A nanobody against a putative pterin-4-alpha-carbinolamine dehydratase

The starting design is a nanobody that sits along a helix and a neighboring strand and loop of a putative pterin-4-alpha-carbinolamine dehydratase from Streptomycetaceae. All structures and binding effects here are computed predictions, not experimental findings.

Target: MTRVLGDAEIEDRMSGAEMRGWQREGSTLRRTVEAHDFPTVVRILEKIVVDTQKLNRCPDIDIRGGHVLHLTLHGDVGLTDVEVELAQRIELAAGSFVRGHA

Starting nanobody: EVQLVESGGGVVQPGGSLRLSCAASGFTIEDYLMYWYRQAAGIERELIASILAFGMKVYVDSVKGRFTISRDNSENTMYLQMNSLRAEDTGLYYCASKNVENLDADIFADYWGQGTLVTVSS

Numbering is sequential along each chain, not an antibody scheme. The binder's Leu47, Val58 and Val60 gather around target Phe38, while its CDR2 residues Leu52, Ala53, Phe54 and Met56 meet target Leu45, Val49, Gln53 and Ile61, respectively. Target Glu46 takes a hydrogen bond from binder Tyr35 and forms a salt bridge with binder Lys98. Each trial makes substitutions in the working design, the best nanobody so far.

Trial 1, p.Leu52Ser/p.Phe54Thr/p.Met56Trp/p.Val58Phe, is predicted to bind far more weakly. Small polar side chains replace those against target Leu45 and Gln53, and large rings replace those against target Ile61, Phe38 and Ile63. Lost packing and crowding are both plausible, but no reliable binding geometry emerges.

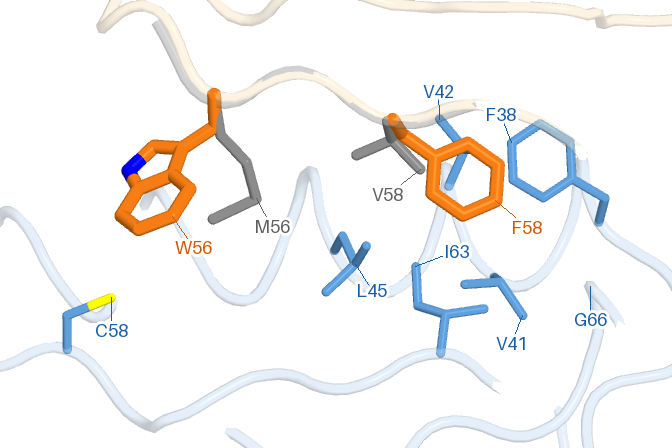
p.Met56Trp/p.Val58Phe overlaid on the earlier pose near target Phe38, Leu45 and Ile63, with old side chains gray, new ones orange and target residues blue. These views use one predicted model apiece and draw its polar contacts as dashes; some don't hold up in repeat predictions, and the text doesn't count them.

In trial 2, p.Leu33Ile/p.Ser50Asn/p.Val58Leu/p.Phe108Trp, computed binding goes down. The substitutions reshape side chains facing target Glu46, Val42 and Phe38, perhaps spoiling a close fit, though the variant's placement is too uncertain to tell.

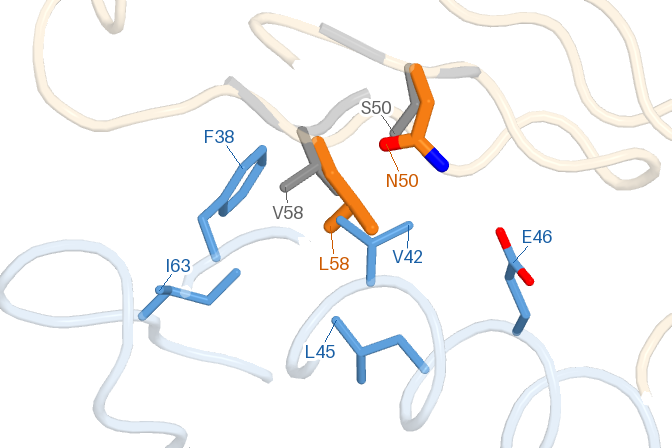
p.Val58Leu/p.Ser50Asn beside target Phe38, Val42 and Ile63.

Trial 3 takes p.Phe108Trp alone and is predicted to be neutral. Neither ring keeps a hold on the target, which suggests that the previous loss involves the other substitutions.

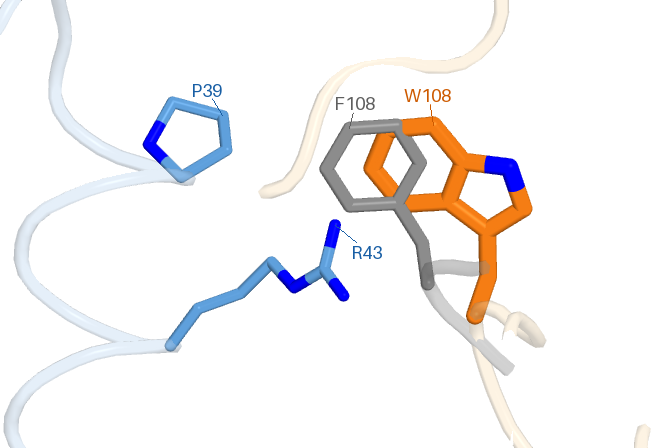
p.Phe108Trp with target Pro39 and Arg43.

With p.Asp104Leu in trial 4, computed binding is about unchanged. The CDR3 aspartate has no stable partner, and leucine only grazes target Lys47, probably burying little surface.

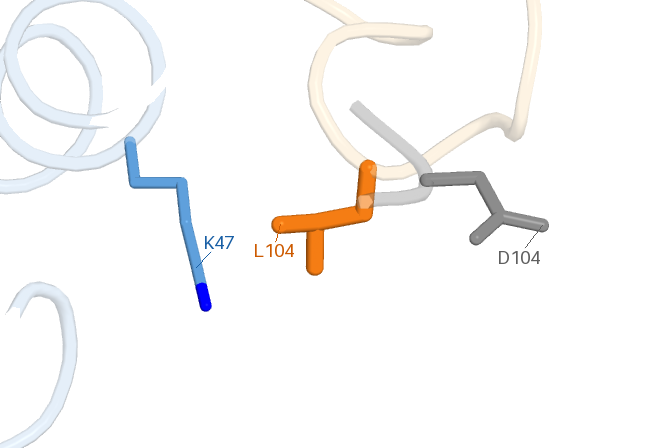
p.Asp104Leu beside target Lys47.

Trial 5, p.Ala53Ile/p.Phe54Tyr/p.Tyr59Arg/p.Ala105Leu, is disfavored by the calculation. It enlarges the side chains against target Val49 and Gln53 and adds a charge near target Phe38. The new contacts cannot be modelled reliably, so the cause stays open.

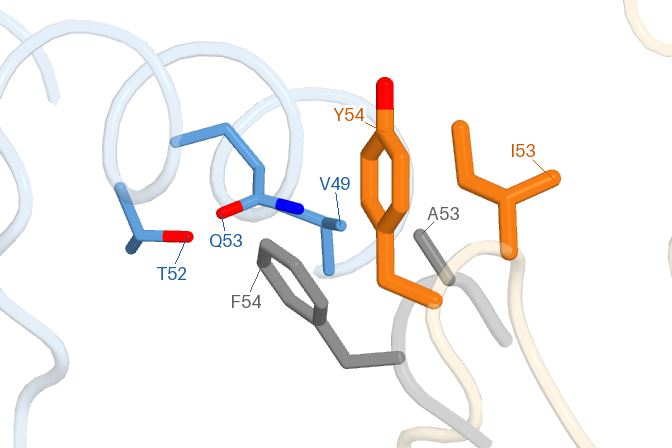
p.Phe54Tyr/p.Ala53Ile with target Val49, Thr52 and Gln53.

In trial 6, p.Lys98Ser is predicted to bind about as tightly as the working design. Serine gives up the salt bridge to target Glu46 and gains nothing. The charge pair may be worth little, as often happens when water competes for both partners.

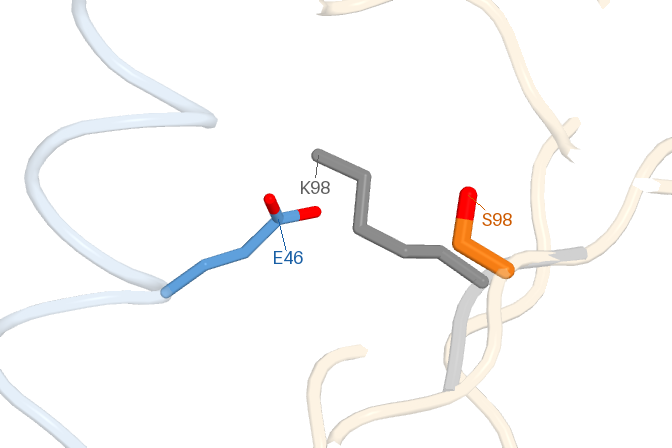
p.Lys98Ser with target Glu46.

Trial 7, p.Tyr35Arg/p.Tyr59Phe/p.Asp104Tyr/p.Phe108Gly, is predicted to be deleterious. Binder Arg35 replaces a hydrogen bond to target Glu46 with a salt bridge, binder Lys98 loses its own bridge, and the new Tyr104 rests against target Lys47. Arginine may merely displace an existing partner while sacrificing a useful ring, although its effect is not isolated.

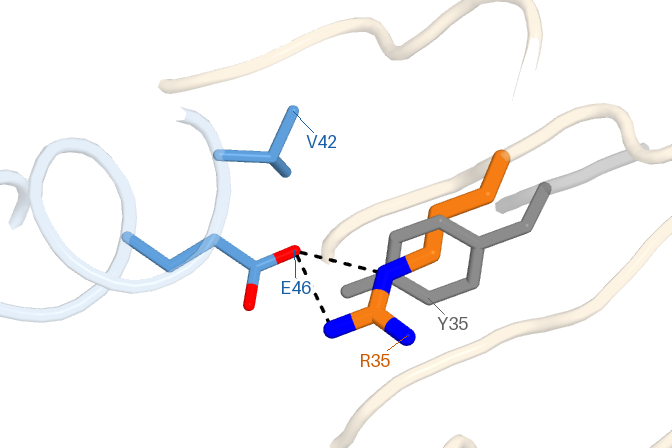
p.Tyr35Arg beside target Val42 and Glu46.

Trial 8 makes one substitution, p.Leu52Asn, and computed binding falls sharply. Leucine lies against target Leu45, whereas the variant finds no convincing placement. Asparagine is similar in size but polar, so the likely problem is an amide facing a hydrophobic patch that cannot satisfy its hydrogen bonds.

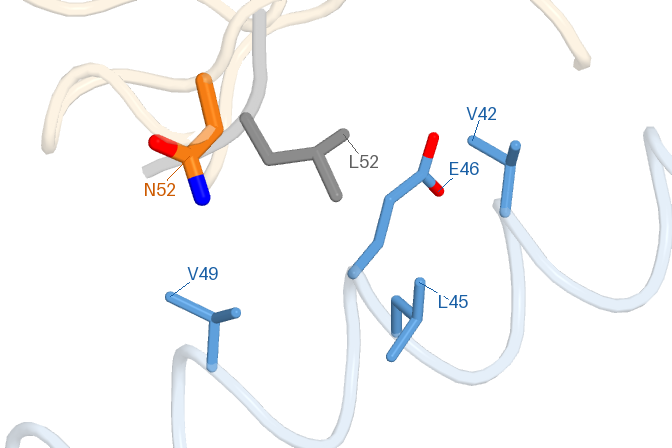
p.Leu52Asn overlaid on the earlier pose, with target Val42, Leu45, Glu46 and Val49.

In trial 9, p.Leu33Tyr/p.Tyr59Arg/p.Leu103Phe/p.Ala105Gly is strongly disfavored by the calculation. Both original leucines contact target Glu46, and binder Leu103 also reaches target Val50. Rings may be too bulky here, but there is no dependable structure to confirm it.

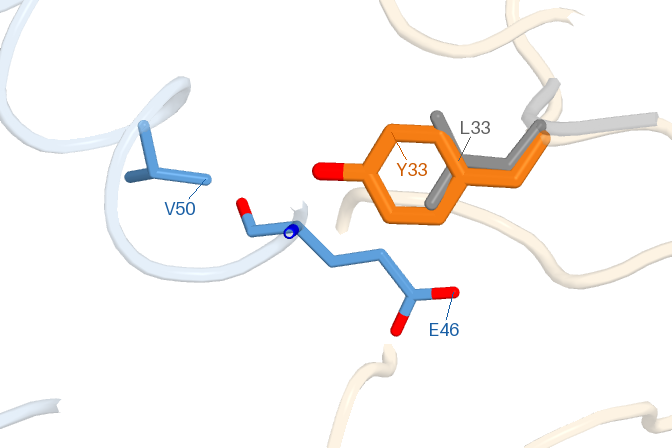
p.Leu33Tyr superposed on the earlier pose near target Glu46 and Val50.

Trial 10, p.Leu33Asn/p.Val58Tyr/p.Asp104Gln/p.Asp106Glu, is predicted to bind much more weakly. Binder Val58 fits against target Phe38 and Ile63, where tyrosine might not find room. With the new geometry unresolved, no single substitution can be blamed.

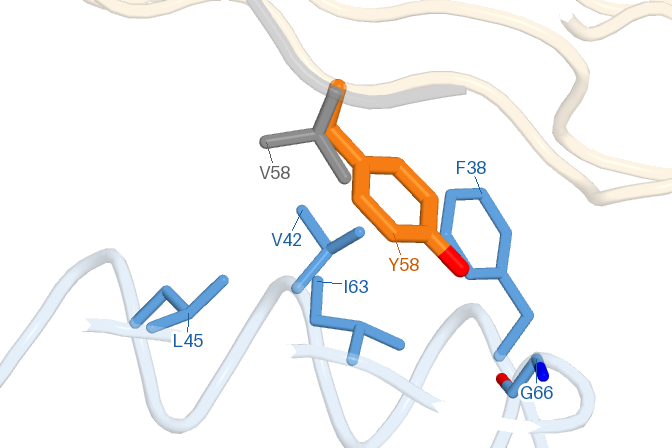
p.Val58Tyr overlaid on the earlier pose near target Phe38, Leu45 and Ile63.

For trial 11, p.Tyr35Thr/p.Tyr59Ile/p.Asp104Thr/p.Phe108Met, computed binding drops steeply. Of the replaced residues, only Tyr35 has a firm contact, its hydrogen bond to target Glu46. Threonine is probably too short to keep it, though the variant cannot be placed with confidence.

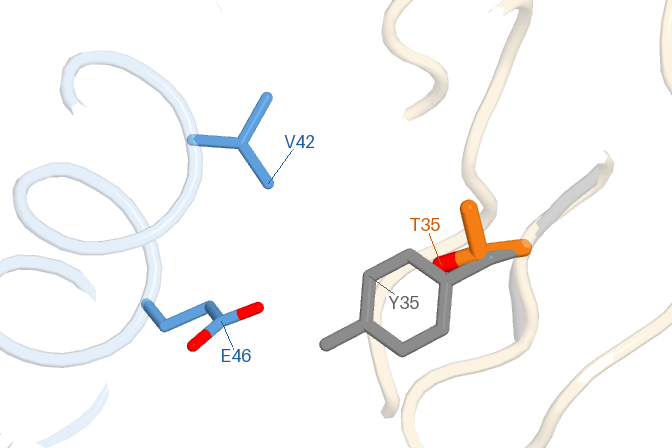
p.Tyr35Thr superposed on the earlier pose near target Val42 and Glu46.

Trial 12, p.Phe108Asn, is predicted to make little difference. Like phenylalanine and tryptophan, asparagine forms no lasting target contact here. The starting nanobody is still the working design.

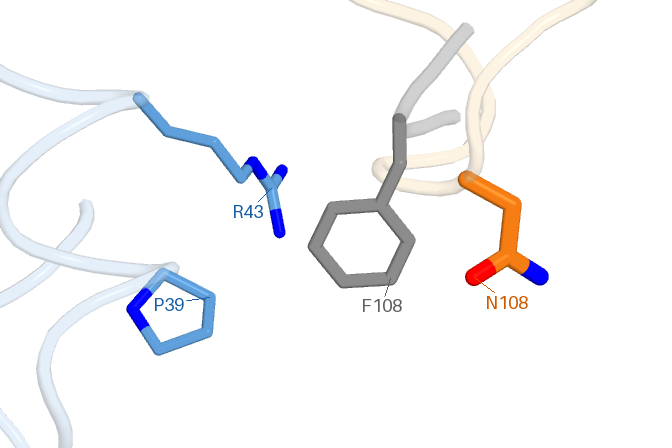
p.Phe108Asn with target Pro39 and Arg43.

Trial 13, p.Leu52Phe/p.Phe54Asn/p.Lys98Arg/p.Ala105Ser, is predicted to bind more tightly and becomes the working design. Binder Phe52 spans target Leu45, Glu46 and Val49, extending leucine's reach, and position 54 shifts from target Gln53 to Val49. Binder Arg98 keeps the bridge to target Glu46, although it lies near the like charge of target Arg43.

Elsewhere, binder Met56 gains contact with target Leu45, binder Ile107 forms a backbone hydrogen bond with target Arg43, and binder Ala53 eases off target Val49. Fuller coverage of the helix's hydrophobic face could explain the gain, but the credit belongs to the whole set.

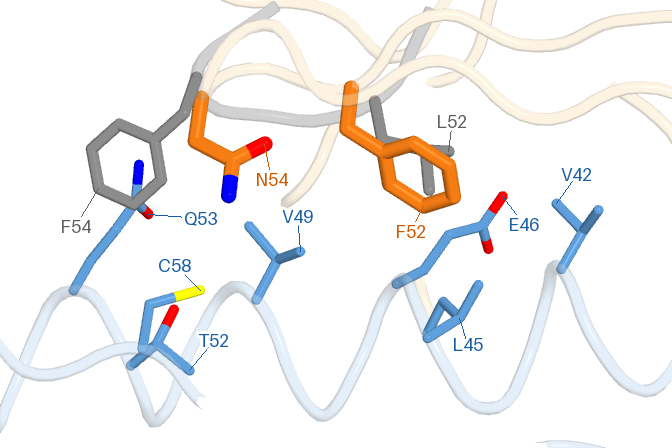
p.Phe54Asn/p.Leu52Phe with target Leu45, Glu46, Val49 and Gln53.

In trial 14, p.Phe52Ser/p.Asn54Leu/p.Met56Asn/p.Tyr59Leu is predicted to be strongly deleterious. Polar residues replace the phenylalanine and methionine that cover target Leu45, Val49 and Ile61. No trustworthy arrangement results, but the loss fits the need for hydrophobic cover suggested by trial 8.

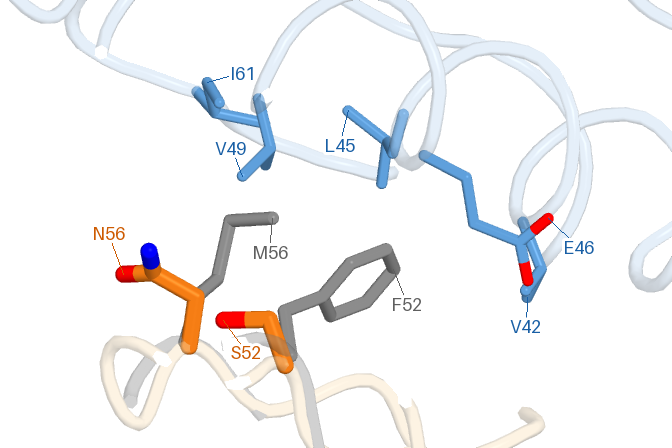
p.Met56Asn/p.Phe52Ser overlaid on the earlier pose near target Leu45, Val49 and Ile61.

Trial 15, p.Ser105Thr, leaves computed binding about level and is not kept. A backbone hydrogen bond to target Arg43 appears where serine had no regular contact, without evident benefit.

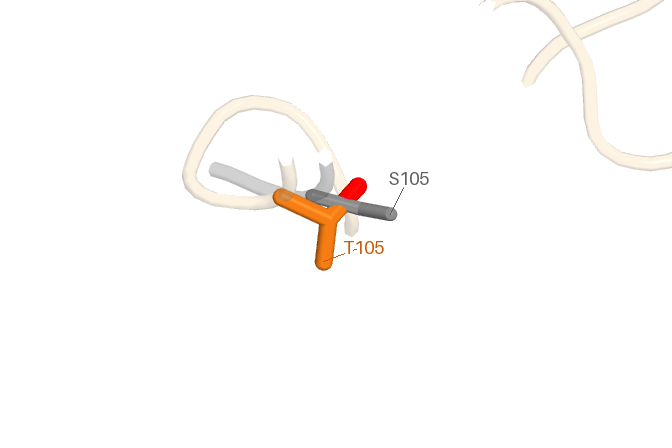
p.Ser105Thr, with no target residue close enough to draw.

In trial 16, p.Phe52Val is predicted to be neutral, so phenylalanine stays. Valine reaches the same target residues, Leu45, Glu46 and Val49. Binder Leu103 gains contact with target Val50, while binder Lys64 loses a hydrogen bond to the target's Ile63 backbone and binder Arg98 loses its salt bridge. Hydrophobic character seems to matter more at position 52 than an aromatic ring.

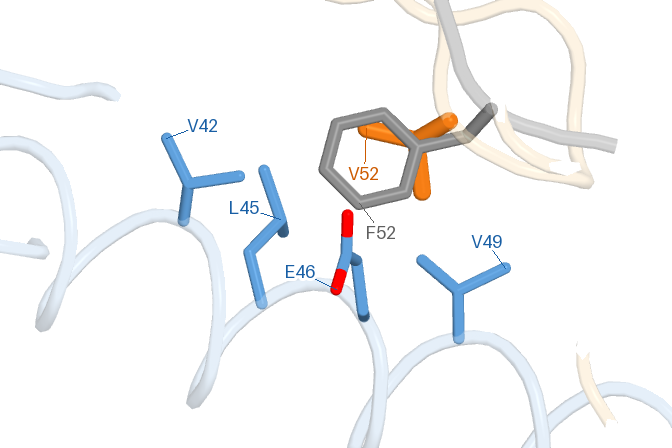
p.Phe52Val with target Val42, Leu45, Glu46 and Val49.

With p.Leu33Asn in trial 17, computed binding goes up, and the substitution joins the working design. Leucine pressed against target Glu46, whereas asparagine only brushes it and target Val49. Binder Tyr35 gains contact with target Val42, and binder Ile107 loses its bond to target Arg43. A polar neighbor may suit the glutamate better or let the tyrosine settle. The same substitution was part of trial 10, on an earlier background, showing how little a combined loss says about each member.

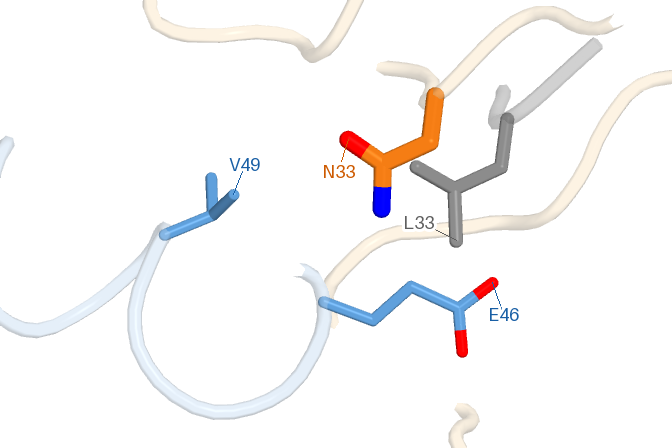
p.Leu33Asn beside target Glu46 and Val49.

Trial 18, p.Ala53Gln, is neither favored nor disfavored by the calculation and is left out. The longer side chain turns light contacts with target Val49 and Gln53 into firm ones, but binder Asn54 loses a hydrogen bond to target Thr52 and binder Met56 leaves target Cys58. These changes may cancel.

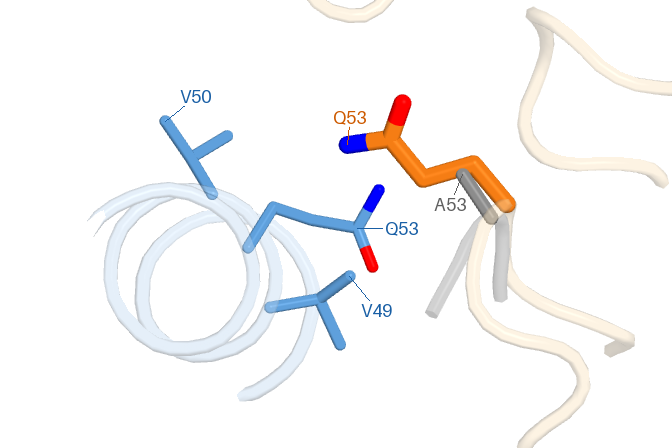
The binder's p.Ala53Gln with target Val49, Val50 and Gln53.

The best design overall comes from trial 17 and carries p.Leu33Asn/p.Leu52Phe/p.Phe54Asn/p.Lys98Arg/p.Ala105Ser. It is predicted to bind far more tightly than the start, with an interface modelled at moderate confidence.

Final nanobody: EVQLVESGGGVVQPGGSLRLSCAASGFTIEDYNMYWYRQAAGIERELIASIFANGMKVYVDSVKGRFTISRDNSENTMYLQMNSLRAEDTGLYYCASRNVENLDSDIFADYWGQGTLVTVSS

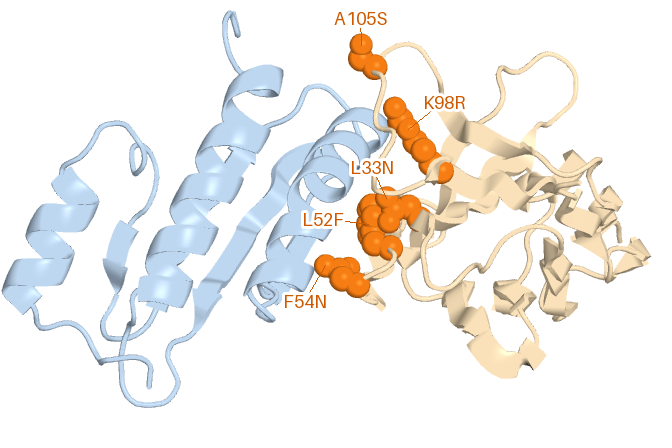
The whole final complex, with the target pale blue, the binder pale orange and side chains that differ from the start as orange spheres.

Against this target, the predictions favor hydrophobic cover over its Phe38, Val42, Leu45, Val49, Ile61 and Ile63, supplied by binder Leu47, Phe52, Met56, Val58 and Val60. The evidence is clearest at binder position 52, where leucine, phenylalanine and valine all serve and asparagine is strongly disfavored. Keeping binder Met56 and a compact Val58 looks prudent, although their replacements appear only in combinations.

Around target Glu46, the predictions favor asparagine over leucine at binder position 33 and, less certainly, the hydrogen-bonding tyrosine at 35, while the salt bridge from 98 appears dispensable. Binder Asn54, Asp61 and Lys64 add polar contacts whose individual worth is untested, and single substitutions at 53, 104, 105 and 108 change little. The main things to avoid are polar side chains facing target Leu45 and, more tentatively, extra bulk beside target Phe38 and Ile63.